# Fitting a nanobody to an acidic helical face of a phage integrase domain

A surface rich in carboxylates poses a chemical problem: covering it strips water from charged groups, which then need other partners. The site considered here, on the N-terminal SAM-like domain of a bacterial phage integrase, mixes such groups with small polar and hydrophobic side chains, mostly on helices.

Target sequence: MQDDVYDKASEEIRTANALVLDEFGRWLEESKLSENTISNHVSNIDFYINEFLLYEELTTPEEGMFKVGGFLGFWFIKKAMWASAASLKSCAASLKKFYTFMADKGRVDKEDLRLMKREIKADMPEWLATLARYDDPDTDLDDVWVY

Starting nanobody: QVQLVESGGGLVQAGDSLRLSCAASGRTIRYYNVGWFRQALGKEREFVAVINHNGGSTYYTDSVKGRFTISRDNAKNTVYLQMNSLKPEDTAVYYCARQRAGLNGLLTGPEDYDYWGQGTQVTVSS

A model of the two together, with the target as the first chain:
Amino acid sequence: MQDDVYDKASEEIRTANALVLDEFGRWLEESKLSENTISNHVSNIDFYINEFLLYEELTTPEEGMFKVGGFLGFWFIKKAMWASAASLKSCAASLKKFYTFMADKGRVDKEDLRLMKREIKADMPEWLATLARYDDPDTDLDDVWVY
Amino acid sequence: QVQLVESGGGLVQAGDSLRLSCAASGRTIRYYNVGWFRQALGKEREFVAVINHNGGSTYYTDSVKGRFTISRDNAKNTVYLQMNSLKPEDTAVYYCARQRAGLNGLLTGPEDYDYWGQGTQVTVSS
């Protein structure tokens, strides 16, 4: 019973997210990016707003701007079997593009956007180091996130 | 909810051609890779072909290479499978599917796809 209410609410957010993704794709097309780059950004943000933000909570893309560190520094590393230094950097670039788009549309605060970008820049070295520890077959999983 | 709808199946004779269509509604497939799979009676679903988001790259299973062509028209939100020189071994239900977001490359496993159509039957008589 309660699972049906949760599933309906999740599907409503997914429907809205599909519209946001289409709008984001069109916005990227205005910036003269290659079709491959646009597809990568849309695909990365689709994964973020639908797989990550809706994993165990009902989080909107607007609220999701505050969860970028948890995604790049923990969830993506642990949950995405294909995670690599390249894909983590690619996701970070896409998140910066997406939330710039959201700020341009007045959907997130520009100062919060600036703080998010600063977090990514400051923490990226540690996120890459965490990924390397997680991928090391000799590392105890308890030692990956000790700090 | 997004649905992929296949059409163009039917009963044909060996050597004939068919063109399958996969139309998407509710979501664009413009930015995504799309694949065709098929399932013969009593068998597991198997990969047939995949096309990247802009049509610049394609990949085919060996048994259809040279006979089948995957293509797309993003303005119509549609992907096609042109099947030439059909053989009785091509008899199956054909499914289109959208490759899961966040994955790189043209992937061939059914587990790499998340939005599936209901399928269209292709029957090739000898």

All structures, and all gains, losses and neutral effects, are computed rather than measured. Numbering is sequential along each chain and follows no antibody scheme. Each mutant is built on, and compared with, the current lead, meaning the best design so far.

## R30N

Scoring R30N suggests much poorer binding to the target. In the starting design, binder R30 in CDR1 forms a salt bridge with target E29. Asparagine is shorter and uncharged, so losing that pairing is a plausible cause, although the mutant cannot be placed reliably on the target. R30 stays.

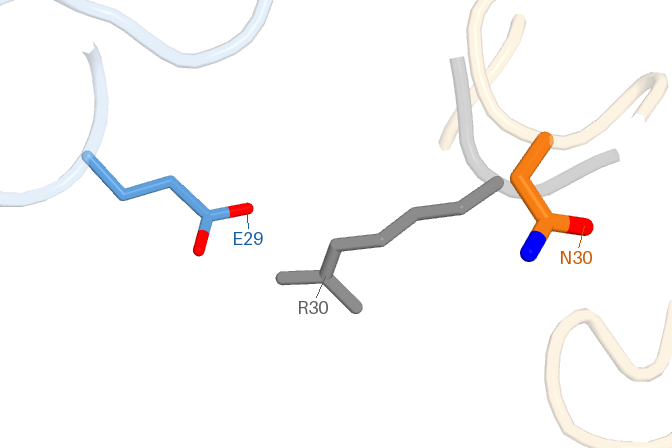
R30N beside target E29, with the old side chain in gray, the new one in orange and the target in blue. These views use one predicted model apiece and draw its polar contacts as dashes; only those that persist from model to model count as bonds in the text.

## T28I

The T28I mutant should bind more tightly than the current lead. Binder T28 only grazes target D22, whereas isoleucine rests against both L21 and D22, probably helped by its larger nonpolar surface. Neighboring binder R27 also leaves target A18, coming alongside the like-charged R26 and forming a salt bridge with E29. Either change could contribute, and T28I is carried forward.

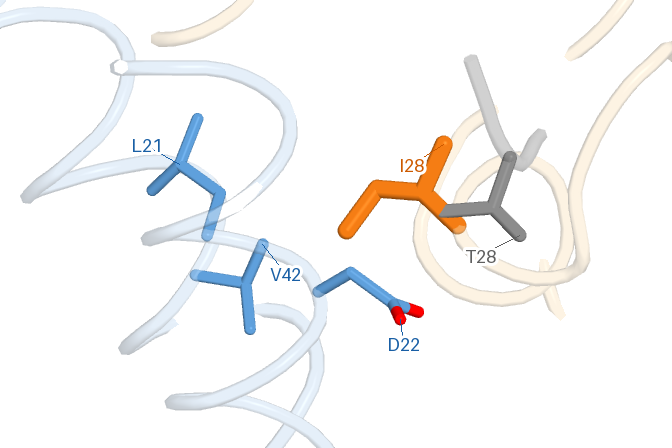
T28I with target L21, D22 and V42.

## R27E

Here R27E is examined, and predicted binding is greatly diminished. The arginine's salt bridge to target E29 and its packing against R26 disappear, leaving a glutamate that just brushes D22. Binder I28 and Y32 lose some packing too. The nearby target carboxylates probably repel the reversed charge, and R27 is retained.

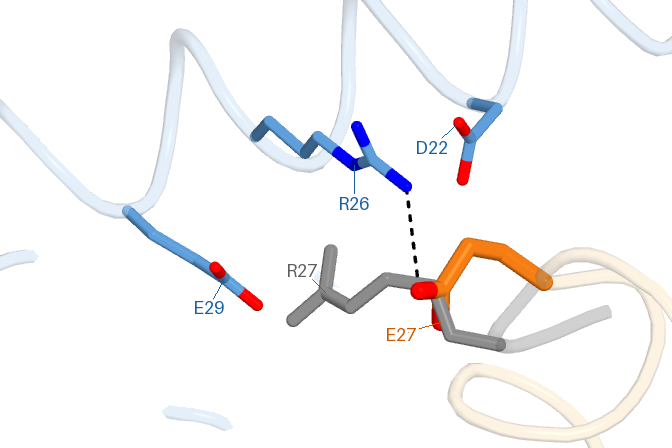
R27E with target D22, R26 and E29.

## I28F, Y31F and R98H

Swapping in I28F, Y31F and R98H is expected to leave a far weaker binder. No dependable bound arrangement emerges, so only the old contacts offer clues. Binder I28 lies against target L21 and D22, binder Y31 hydrogen-bonds to target E29 and the G25 backbone, and binder R98 in CDR3 pairs with target D46. Phenylalanine lacks tyrosine's hydroxyl and histidine is mostly neutral, but no single substitution can be blamed. All three are dropped.

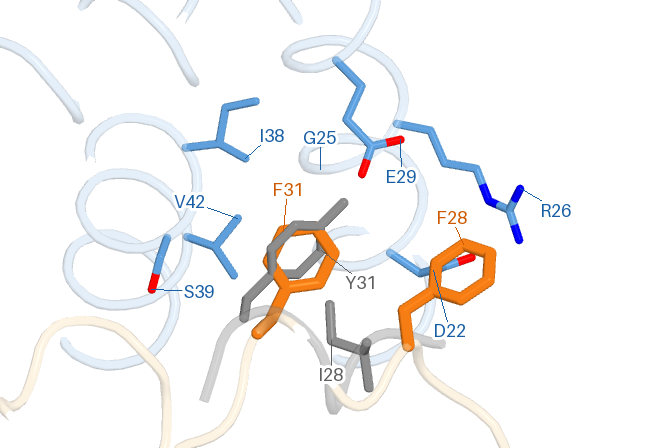
Y31F and I28F laid onto the earlier design's pose, near target D22, G25, E29 and V42.

## N54Q

As for N54Q, the nanobody is predicted to bind worse. Binder N54 in CDR2 hydrogen-bonds to target N36, while glutamine only skims E35 and N36. Binder Y31 also loses its bond to the target G25 backbone. One extra methylene may carry the amide out of register, and the lead keeps N54.

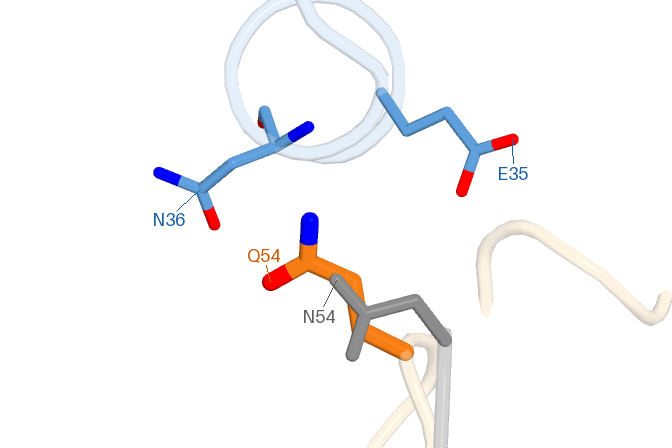
N54Q with target E35 and N36.

## Y32N

Looking at Y32N, the computed verdict is unfavorable. Binder Y32 lies against target V42 and D46 and hydrogen-bonds to D46, which asparagine hardly reaches. Binder R27 and R30 gain salt bridges, but I28 loses its packing and Y31 a hydrogen bond. The new ion pairs apparently cannot cover these losses, so Y32 stays.

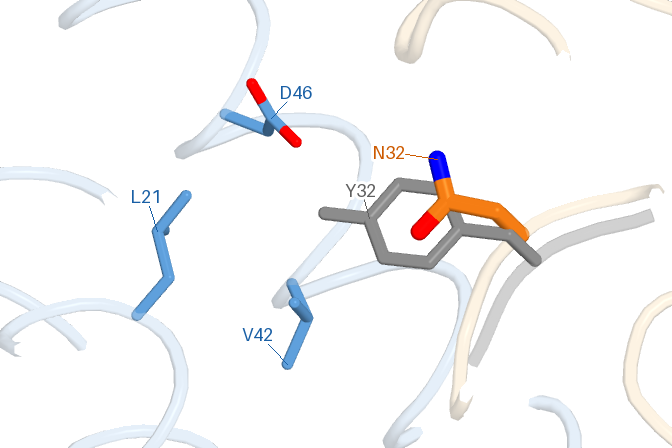
Y32N with target L21, V42 and D46.

## Y31W, H53F and N104K

Scoring Y31W, H53F and N104K together suggests better binding. Binder W31 gives up tyrosine's hydrogen bonds to target G25 and E29, but spreads across E29, E35, I38, S39 and V42 and keeps the backbone bond to S39. Binder F53 loses histidine's hydrogen bond to target N36 while extending its packing to E35. In CDR3, K104 bonds to target N40, where asparagine had no steady partner.

Elsewhere, binder R27 and R30 gain salt bridges to target D22 and E35 respectively, while the I28 packing and N54 hydrogen bond disappear. Broader ring contact and added ion pairs may outweigh the losses, but the credit belongs to the set. This mutant becomes the current lead.

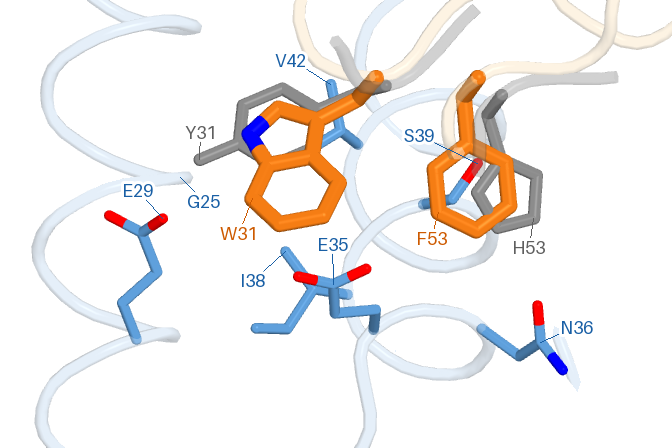
Y31W and H53F with target E29, E35, N36, I38, S39 and V42.

## F53N

The F53N mutant should bind less tightly than the current lead. The phenyl ring covers target E35, N36 and S39, whereas asparagine touches only S39. Binder N54 picks up contact with target E35, seemingly too little to replace the ring. F53 is kept.

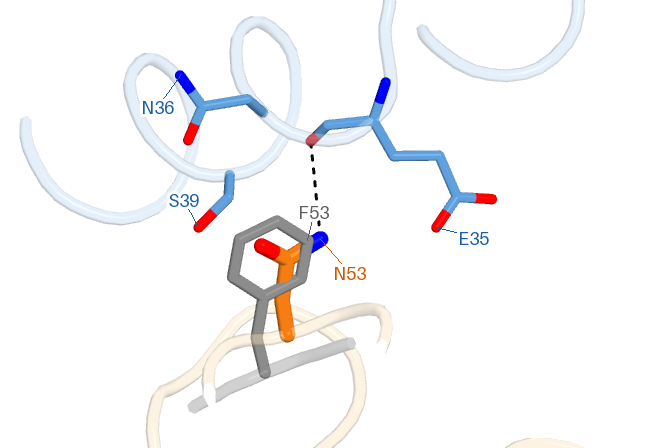
F53N with target E35, N36 and S39.

## W31L, Y32F and L103A

Here W31L, Y32F and L103A are examined, and modelled binding falls sharply. Binder L31 retains only target S39 and V42, binder F32 cannot hydrogen-bond to target D46, and binder A103 loses leucine's contact with target W82. Binder R27 also sheds both salt bridges, though I28 and R30 gain contacts. Trimming three interface side chains probably costs too much, with the individual shares unknown. None is kept.

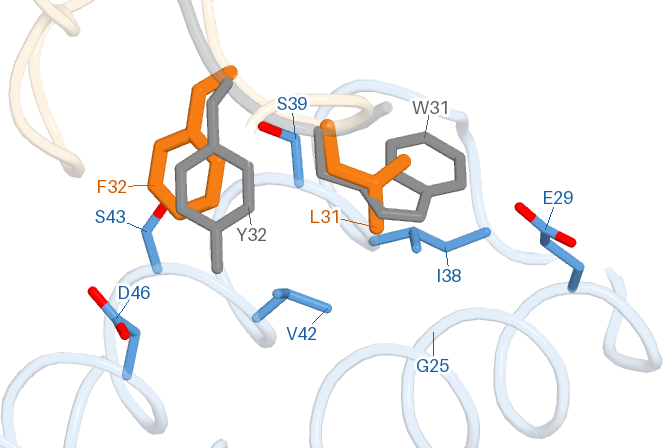
W31L and Y32F with target E29, I38, S39, V42, S43 and D46.

## A101K

Swapping in A101K is predicted to make a much weaker binder. Binder A101 sits against target S43 and D46, and lysine keeps both contacts while adding a hydrogen bond to S39. The contacts do not explain the loss, though fitting a long, charged side chain here may be costly. Alanine remains.

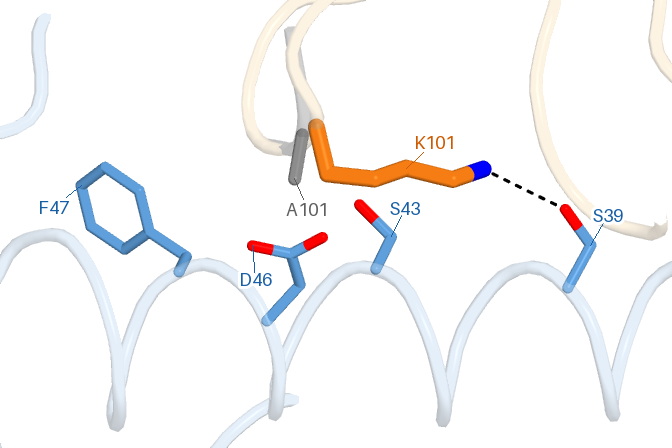
A101K with target S39, S43, D46 and F47.

## Y32R

As for Y32R, the nanobody ends up with poorer predicted binding. Arginine forms a salt bridge with target D46 but loses tyrosine's packing against V42 and D46. Together with Y32N, this suggests that the ring's fit matters more than an opposite charge. The lead is unchanged.

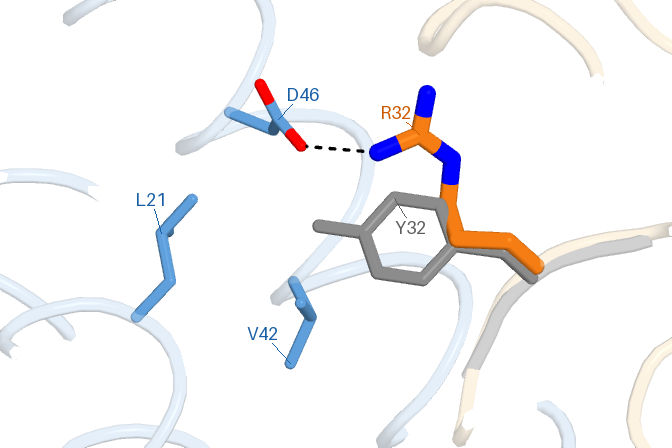
Y32R with target L21, V42 and D46.

## F53W

For F53W, the computed verdict is strongly unfavorable. Tryptophan keeps target E35 and S39 but loses N36. Farther away, binder R27 loses its salt bridge to target D22, and binder G102 its backbone bond to target W82. The larger ring may shift the whole nanobody. With asparagine also faring worse, phenylalanine seems a suitable size, and it stays.

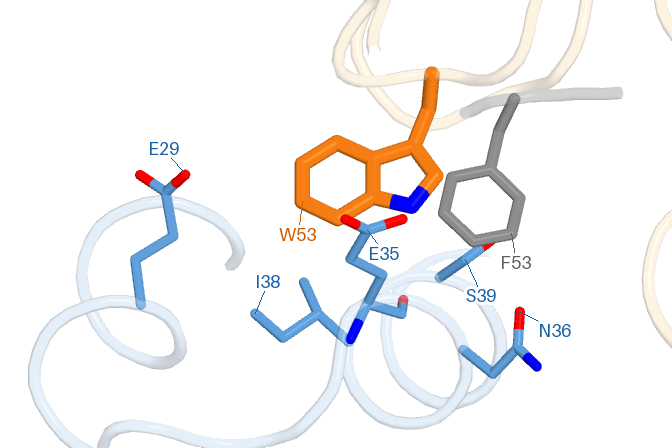
F53W with target E35, N36 and S39.

## W31M, F53S and G102L

Scoring W31M, F53S and G102L suggests far poorer binding, and no trustworthy placement is found. The mutant removes two rings that lie around target E35 and S39, and replaces a glycine whose backbone bonds to target S43 and W82. Lost aromatic packing is a reasonable guess, but the effects cannot be separated. The set is discarded.

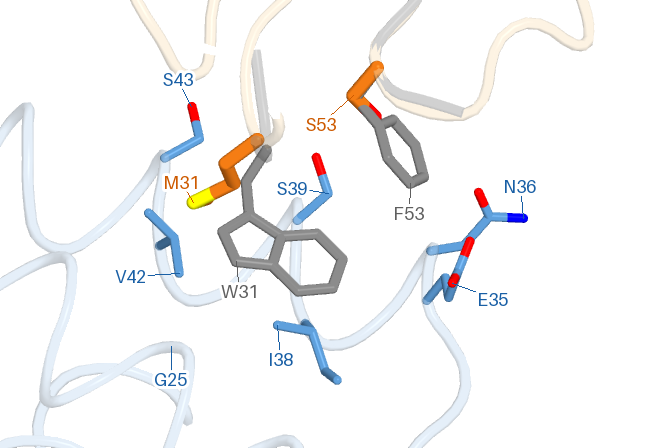
W31M and F53S laid onto the earlier design's pose, near target E35, N36, I38, S39 and V42.

## G102Q

The G102Q mutant should bind about as well as the current lead. Glycine's backbone bonds to target S43 and W82 give way to hydrogen bonds with N44 and W82 and packing against F47 and W82. The exchange appears roughly even, so the lead keeps glycine.

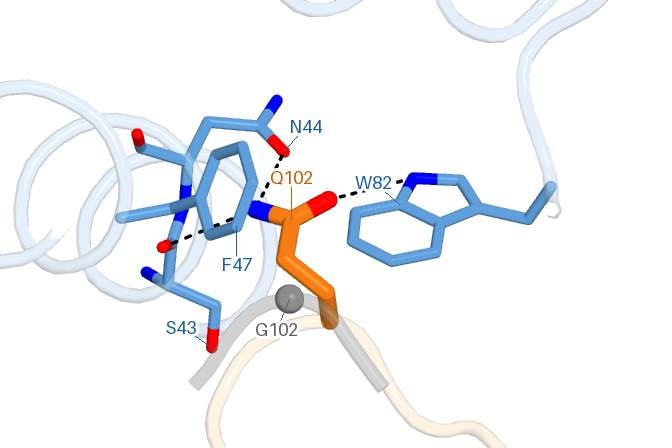
G102Q with target S43, N44, F47 and W82.

## R27P

Here R27P is examined, and predicted binding is diminished. Proline rests against target D22 but cannot replace arginine's salt bridges to D22 and E29. As R27E also suggests, a positive charge seems worthwhile here despite the nearness of target R26. R27 stays.

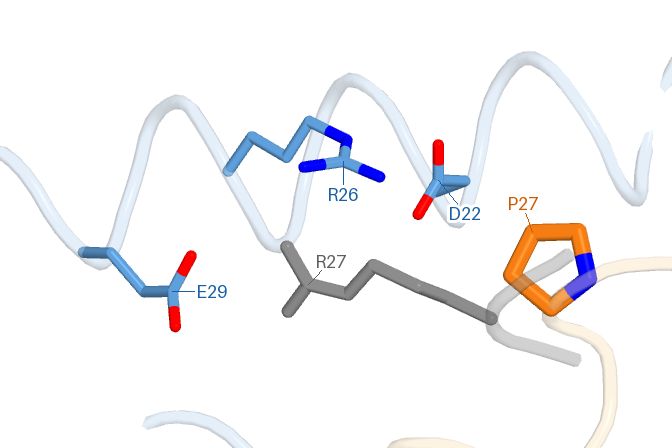
R27P with target D22, R26 and E29.

## N33D

Swapping in N33D is expected to give a stronger binder. Neither residue at this CDR1 position touches the target steadily, and the one contact change noted is that binder A101 loses its packing against target S43. The contacts leave the gain unexplained, although an effect on loop shape is possible. N33D is carried forward.

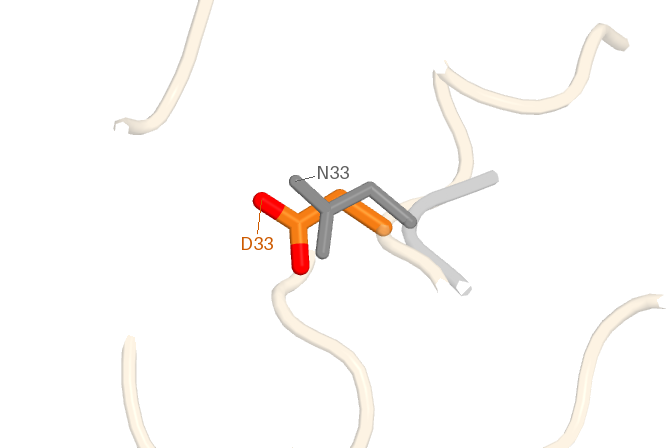
N33D, with no target residue close enough to be drawn.

## What the target asks of a binder

The best design overall combines T28I, Y31W, N33D, H53F and N104K. It is predicted to bind far better than the start, with a confidently modelled interface.

Final nanobody: QVQLVESGGGLVQAGDSLRLSCAASGRIIRWYDVGWFRQALGKEREFVAVINFNGGSTYYTDSVKGRFTISRDNAKNTVYLQMNSLKPEDTAVYYCARQRAGLKGLLTGPEDYDYWGQGTQVTVSS

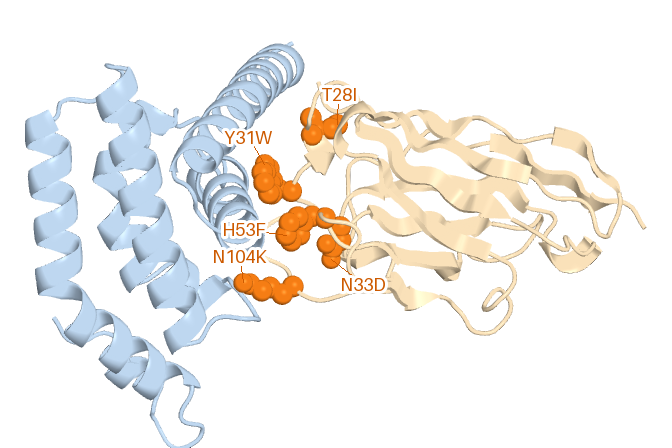
The final complex, with the target in pale blue, the binder in pale orange and side chains that differ from the start as orange spheres.

The predictions favor arginines that reach the target's carboxylates: binder R27 for D22 and E29, R30 for E35, and R98 for D46, although R98 is never varied alone. They also favor fitted aromatic rings along the target helix from E35 to D46. These are a broad tryptophan at binder position 31, a tyrosine that both packs and hydrogen-bonds at 32, and a phenylalanine at 53.

In CDR3, the favored design keeps position 101 small, sets L103 against target W82 and bonds K104 to target N40, while position 102 accepts glycine or glutamine. Binder I28 and D33 each improve predicted binding when introduced, yet neither makes a steady contact in the final complex.

The predictions disfavor removing the positive charge at binder position 27 or 30, replacing the ring at 32, shrinking or enlarging the ring at 53, and lengthening N54. They also warn against adding positive charge simply because the target is acidic, since Y32R and A101K both lower predicted binding even though each sits beside target D46.